Reshaping a minibinder against a C-methyltransferase domain

The surface this binder covers, on a C-methyltransferase domain-containing protein from a marine metagenome, is largely helical. Leucines and aromatic rings form an oily strip, bordered by charged side chains and by loops near the C-terminus. All structures and binding effects described here come from computation, and none has been measured.

Target sequence: MKKINEYGNIEIPIDIDDSELIEATSKIHIHNLMNDGLLDSIDGKLQLTEKGQESLNRHYIDYQIDLLKLSKNLGDFYSYKINQLVKKVKGKAALYGASDTSKSFFAYIQNSGIDLECVIDDDIEKQKINYLGLQVISIDELNQFPIETIIIATIEFQDEIKHKTVEKFGDKYKIITLFNINGS

Starting binder, 63 residues in three helices: NKEIRKKLKKRYKYMKKEKGDSKSVRIILEMALIMLLEGDFDEEVYELVERVVESRKLFKKLK

A model of the two together, with the target as the first chain:
Amino acid sequence: MKKINEYGNIEIPIDIDDSELIEATSKIHIHNLMNDGLLDSIDGKLQLTEKGQESLNRHYIDYQIDLLKLSKNLGDFYSYKINQLVKKVKGKAALYGASDTSKSFFAYIQNSGIDLECVIDDDIEKQKINYLGLQVISIDELNQFPIETIIIATIEFQDEIKHKTVEKFGDKYKIITLFNINGS
Amino acid sequence: NKEIRKKLKKRYKYMKKEKGDSKSVRIILEMALIMLLEGDFDEEVYELVERVVESRKLFKKLK
């Protein structure tokens, strides 16, 4: 999509260093949109036609449908991953990672029968607040809880977290990485 | 295969840095990229991700 704030209702941020390329690209897009009947020039201003507004509305609906399809695929993926996780967990577990991302699959873990005791997060501010009904602790407090398994639920820093945990505790805990993004 | 995985990892890092209006959409895209990276490659899911990414760019520009 190109910048048309001079001609209508749509504003698009542009990189000032790319202004010549953006201007040339904009002329091509404006021409195509007008030729397709989606954009009109009225009193020197570009405006969406009724057809143009309908096309935009349909595109937005299609976008929402695609998001719903992705959400369904993610639900199936989470169910599969959690079913595998259930087979590996020993005793009570701690979840490593109190993030917005882990909220997306937290309910799948709770509904699986896995006994989550606490959440581990290195962020001191997160340690002051419960995370979805569970106490958030530092890794230094972990030995105060009856934990046998640590579930690494982070997407980033997985190897660093695993290495730090093994250095601190040796073989005391079973460590499971929920999502493996570094290859097989 | 290897080029596709490199592209997916690059998109994941980009999505992680991007600030947007919808945290939910960002998380959906991030985890869909993780699904493609970890599991058997699903072309239908890949096409959905690509369409959503392009539409999201479009709608951000229309703000």

Helix 2 of the binder lays I28, M31, I34 and M35 along the strip, helix 3 covers the stretch from target H59 to N73, and helix 1 touches target I155 and E156. Edits always refer to the binder. Each mutant is built on the current lead, initially the starting design, and compared with it.

Introduced into this binder, K10D + M31G + E38D is predicted to be a neutral change, so the lead stays. Glycine gives up the packing of M31 against target L74, Y78, T101, I155 and F179. D38 keeps the glutamate's salt bridge to target K81 and hydrogen bond to the N180 backbone, while position 10 has no steady contact. A new salt bridge from binder R26 to target D100 may compensate, but the contacts do not really explain why the lost packing costs so little.

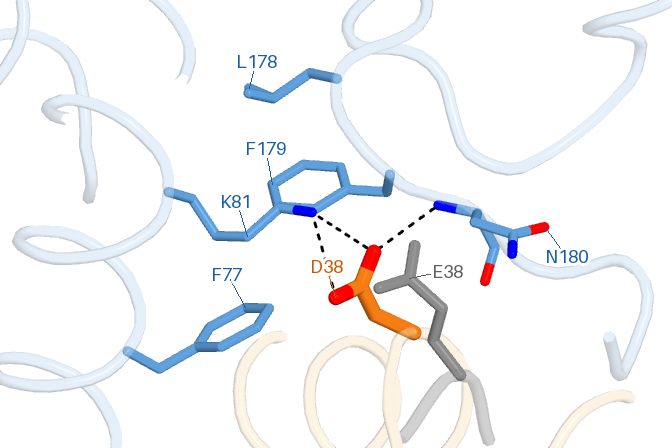
E38D beside target F77, K81, F179 and N180, with the old side chain in gray, the new one in orange and target residues in blue. The close-ups each come from a single predicted structure, whose polar contacts are dashed; a bond that most other predictions lack is treated as absent in the text.

Next comes L29T + V49L + L62K. It makes little difference to predicted binding and is not kept. Binder L29 only grazes target L70 to begin with, L49 loosens the valine's contact with that residue, and K62 lets go of target M1. These contacts appear dispensable, or are offset by binder R56 settling against target Y63.

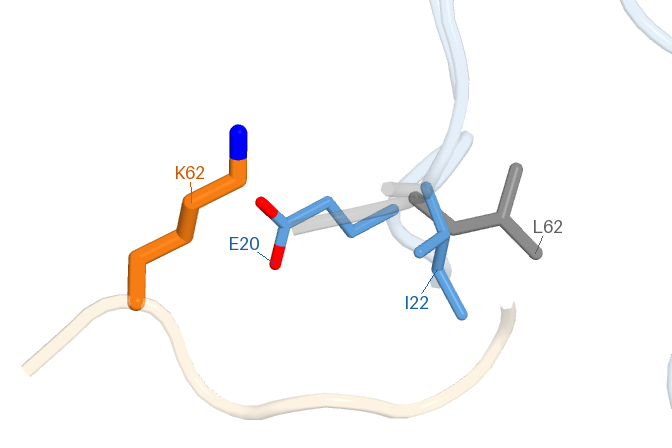
L62K near target E20 and I22, with the old binder laid onto the new pose.

When R5H + L48V + R51Y + L62H is introduced, predicted binding weakens, and the lead is unchanged. Y51 trades the arginine's salt bridge with target D66 for packing and a hydrogen bond to H59. V48 no longer reaches target K69, H62 leaves M1, and position 5 remains marginal. The lost charge pair is one suspect among several.

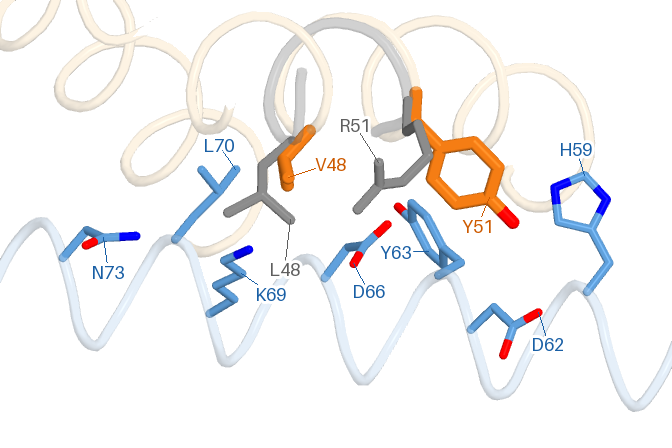
L48V + R51Y with target H59, D62, D66, K69 and L70.

For R51Y alone, the prediction is reduced binding, so it too is dropped. Tyrosine rests against target H59 and D66, but a neutral ring cannot form a salt bridge. With the edit isolated, we can infer that this acidic spot prefers arginine's positive charge to aromatic packing.

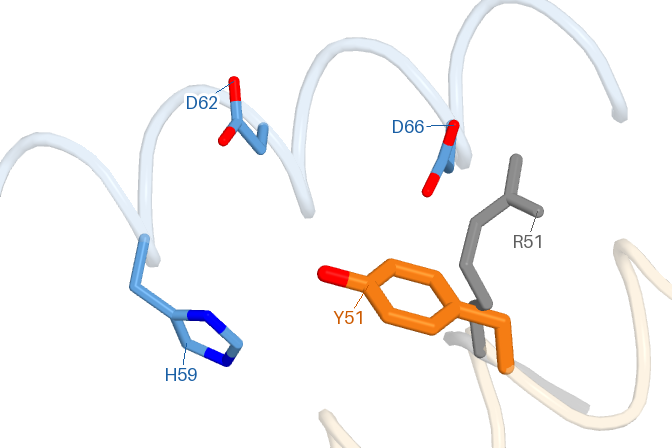
R51Y with target H59, D62 and D66.

E38D + V45I + L58F is expected to raise affinity, and all three edits enter the lead. D38 again holds target K81 and the N180 backbone, while I45 meets N73 as valine does. F58 packs against target L56 and H59, where leucine makes only glancing contact. The broader ring is a plausible source of the gain, though no mutant separates it from its companions.

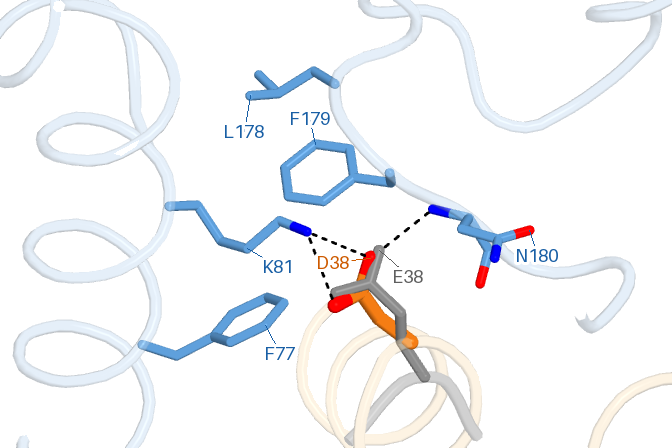
E38D with target F77, K81 and N180.

With L48T + S55G + R56S + K63Q, the binder is predicted to bind more tightly, and this becomes the current lead. The smaller T48 keeps target D66 and L70 but releases K69, which now forms a salt bridge with binder E44. G55 largely withdraws from target Y63, S56 stays against it, and position 63 of the binder remains free. Trimming helix 3 may let it seat better, and shedding positive charge could also contribute.

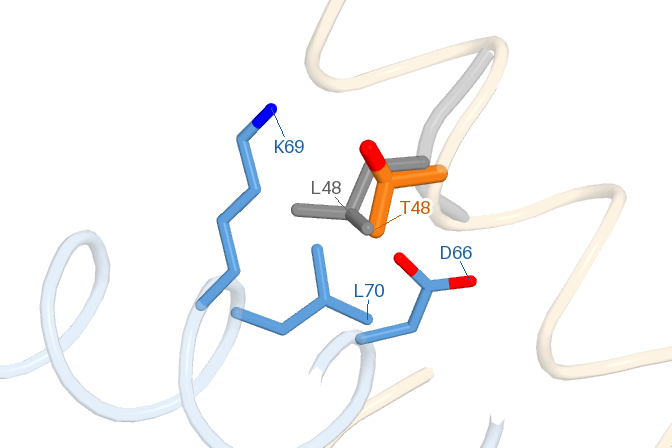
L48T with target D66, K69 and L70.

Introduced into this lead, A32Y + V49Y + Q63N is a large predicted setback and is discarded. Y32 presses on target L70, Y49 scarcely keeps the valine's contact there, and binder I28 loses target L74. N63 makes no steady contact. Two bulky rings around the same leucine probably crowd the helices away from the surface.

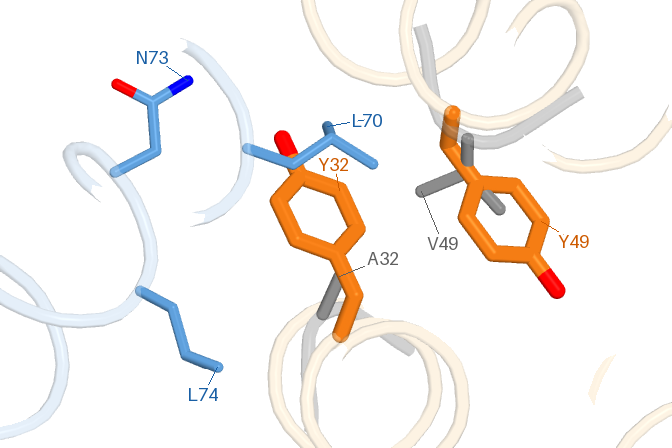
A32Y + V49Y with target L70, N73 and L74.

Now consider R5H + I28Y + T48W. It badly hurts predicted binding, so the lead stands. Binder I28 nestles among target L67, L70 and L74, whereas tyrosine retains only L74. W48 abandons target D66 and L70 for K69, whose salt bridge with binder E44 disappears. H5 also loses the arginine's hydrogen bond to the target I181 backbone. Oversized rings on the leucine strip are again a likely problem.

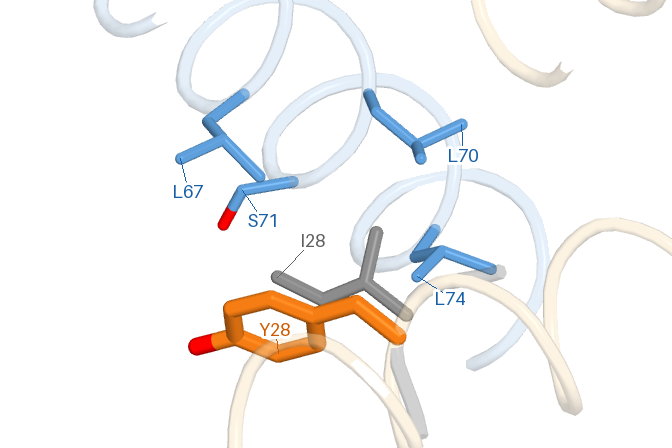
I28Y with target L67, L70, S71 and L74.

When Y12N is introduced, predicted binding is essentially unchanged, and the lead keeps its tyrosine. The ring's contact with target I155 gives way to an asparagine contact with E156. This edge of the interface seems to accept a small polar residue as readily as an aromatic one.

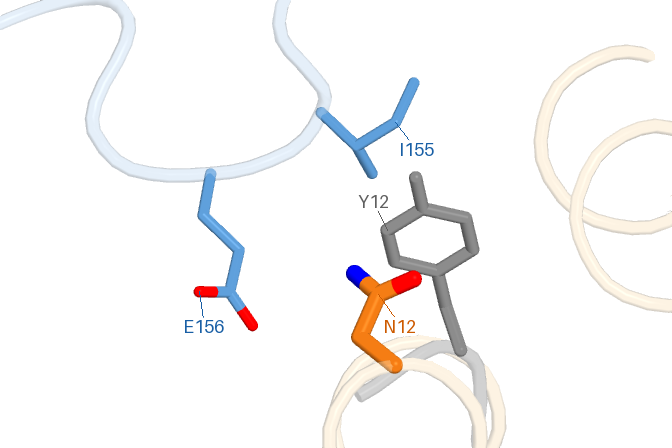
Y12N with target I155 and E156, the old binder laid onto the new pose.

For L29M + A32E + F59N, the prediction is reduced binding, and the edits are left behind. N59 hydrogen-bonds to target H59 but forfeits phenylalanine's packing on H59, Y60 and Y63. E32 hydrogen-bonds to target N73 and the L74 backbone, while binder I28 and M35 lose leucine contacts and M29 finds no steady partner. New hydrogen bonds apparently fail to repay the lost hydrophobic packing.

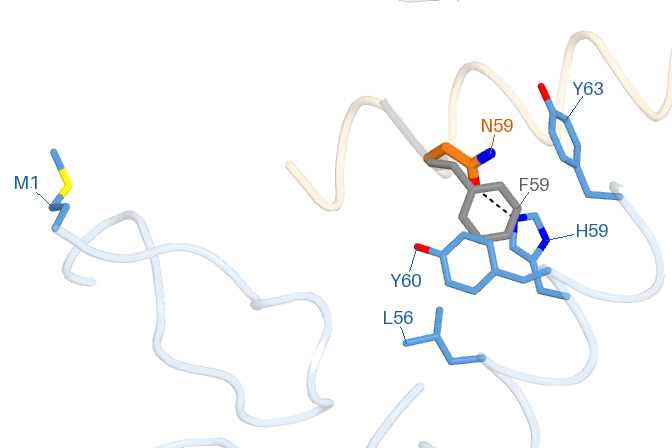
F59N with target L56, H59, Y60 and Y63.

L37I is expected to raise affinity and is carried forward. Both isomers pack on target I181, but with isoleucine, binder K16, M31 and D38 gain contacts with target E156, I155 and N180, respectively. Branching closer to the backbone may subtly adjust how helix 2 sits. As the only edit, L37I earns the credit, although the mechanism is an inference.

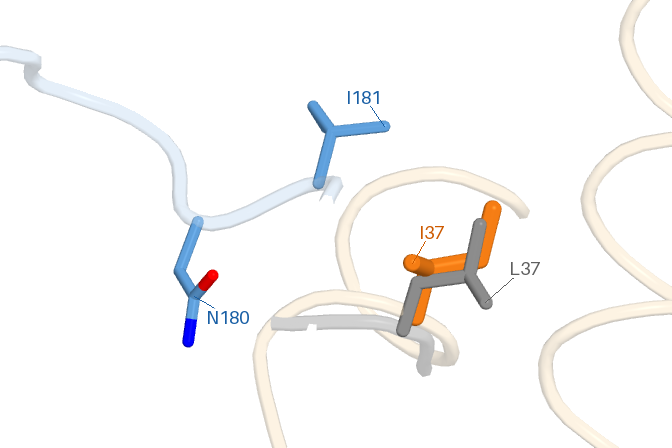
L37I with target N180 and I181.

With R5E + K9S + R51K, the binder is predicted to bind far more loosely, and the lead is retained. E5 loses target G183, and S9 loses the lysine's hydrogen bond to the I181 backbone. K51 touches target D66 without forming the salt bridge, suggesting that charge alone cannot replace arginine's reach and geometry. The helix 1 losses may matter just as much.

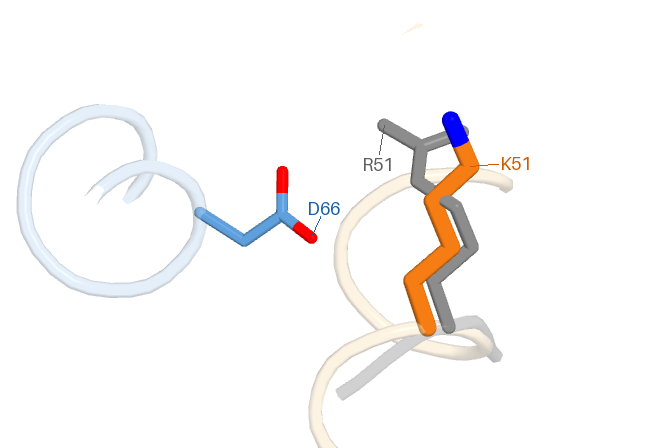
R51K with target D66.

Introduced together, M31F + M35F + F59V + K61N is a major predicted setback and goes no further. F31 keeps the methionine's partners and adds target F105, yet binder I27 loses target D100 and T101. F35 loses target L74, V59 loses H59, and position 61 stays out of contact. Rigid rings may fit less well than flexible methionines, though the smaller V59 could share the blame.

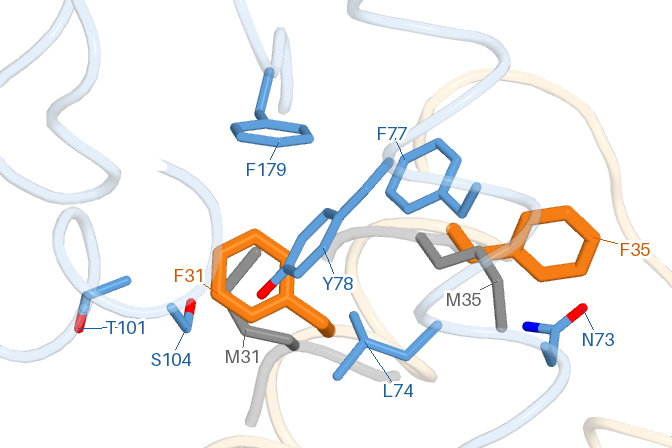
M31F + M35F with target N73, L74, F77, Y78, T101 and F179.

Take K9H + K16H + S56Y. It hurts predicted binding and is set aside. H9 preserves the hydrogen bond to the target I181 backbone, and H16 still touches E156, though histidine is mostly uncharged beside that acid. Y56 only brushes target Y63, against which serine packs, and binder D38 loses its packing on target K81. These modest changes reveal no single cause.

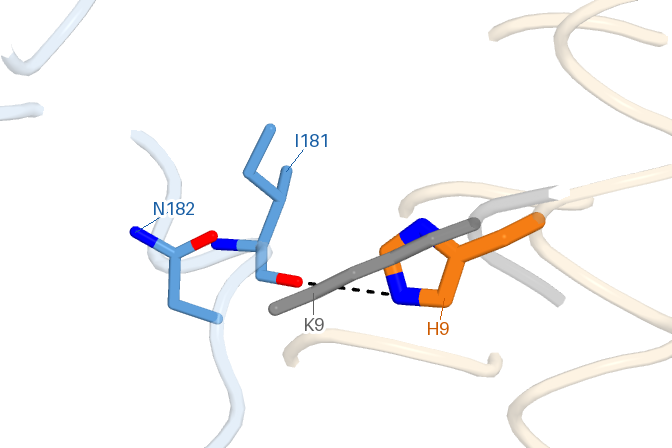
K9H with target I181 and N182.

When K9Y + V25I + D38S is introduced, predicted binding is greatly weakened, and the lead holds. S38 touches target F179 but loses both the K81 salt bridge and the N180 backbone hydrogen bond. Y9 leaves the target I181 backbone for I155 and E156, while I25 keeps L67. Losing polar anchors at both positions 9 and 38 is the likeliest explanation.

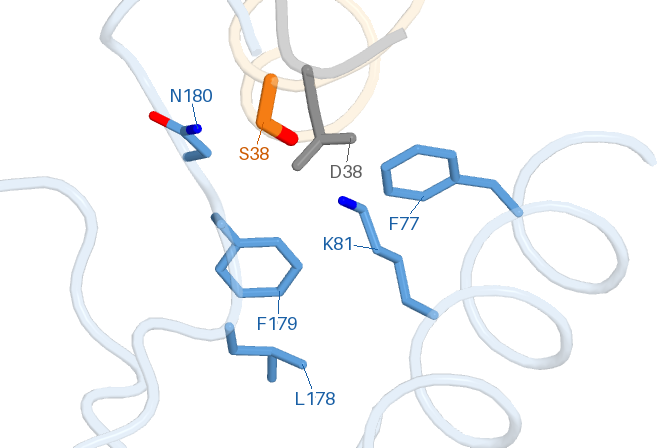
D38S with target F77, K81, F179 and N180.

The best design overall is the L37I mutant, carrying L37I + E38D + V45I + L48T + S55G + R56S + L58F + K63Q. Its interface is modelled with confidence, and it is predicted to bind far better than the start.

Final sequence: NKEIRKKLKKRYKYMKKEKGDSKSVRIILEMALIMLIDGDFDEEIYETVERVVEGSKFFKKLQ

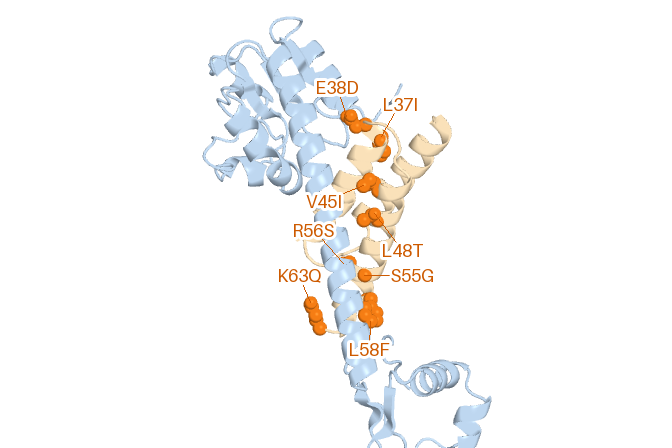
The final complex, with the target in pale blue, the binder in pale orange and side chains that differ from the start as orange spheres.

Against this target, the predictions favor compact or flexible hydrophobic side chains along the leucine strip and its neighbors: binder I28, M31, I34, M35, V49 and V52, with a small residue at 32, threonine at 48 and isoleucine at 37. Rings fare better at binder 58 and 59, beside target L56 and the H59, Y60 and Y63 cluster. Around the rim, the favored anchors are an acid at binder 38 for target K81, arginine at 51 for D66, E44 for K69, and R5 and K9 along the C-terminal loop. Binder position 12 is forgiving.

The predictions disfavor bulky aromatics at binder 28, 31, 32, 35, 48 and 49, stripping the rim of its anchors, and trading hydrophobic packing for hydrogen bonds. Most of these lessons rest on grouped edits, so the firmest preferences are the isolated ones: isoleucine over leucine at 37, and arginine over tyrosine at 51.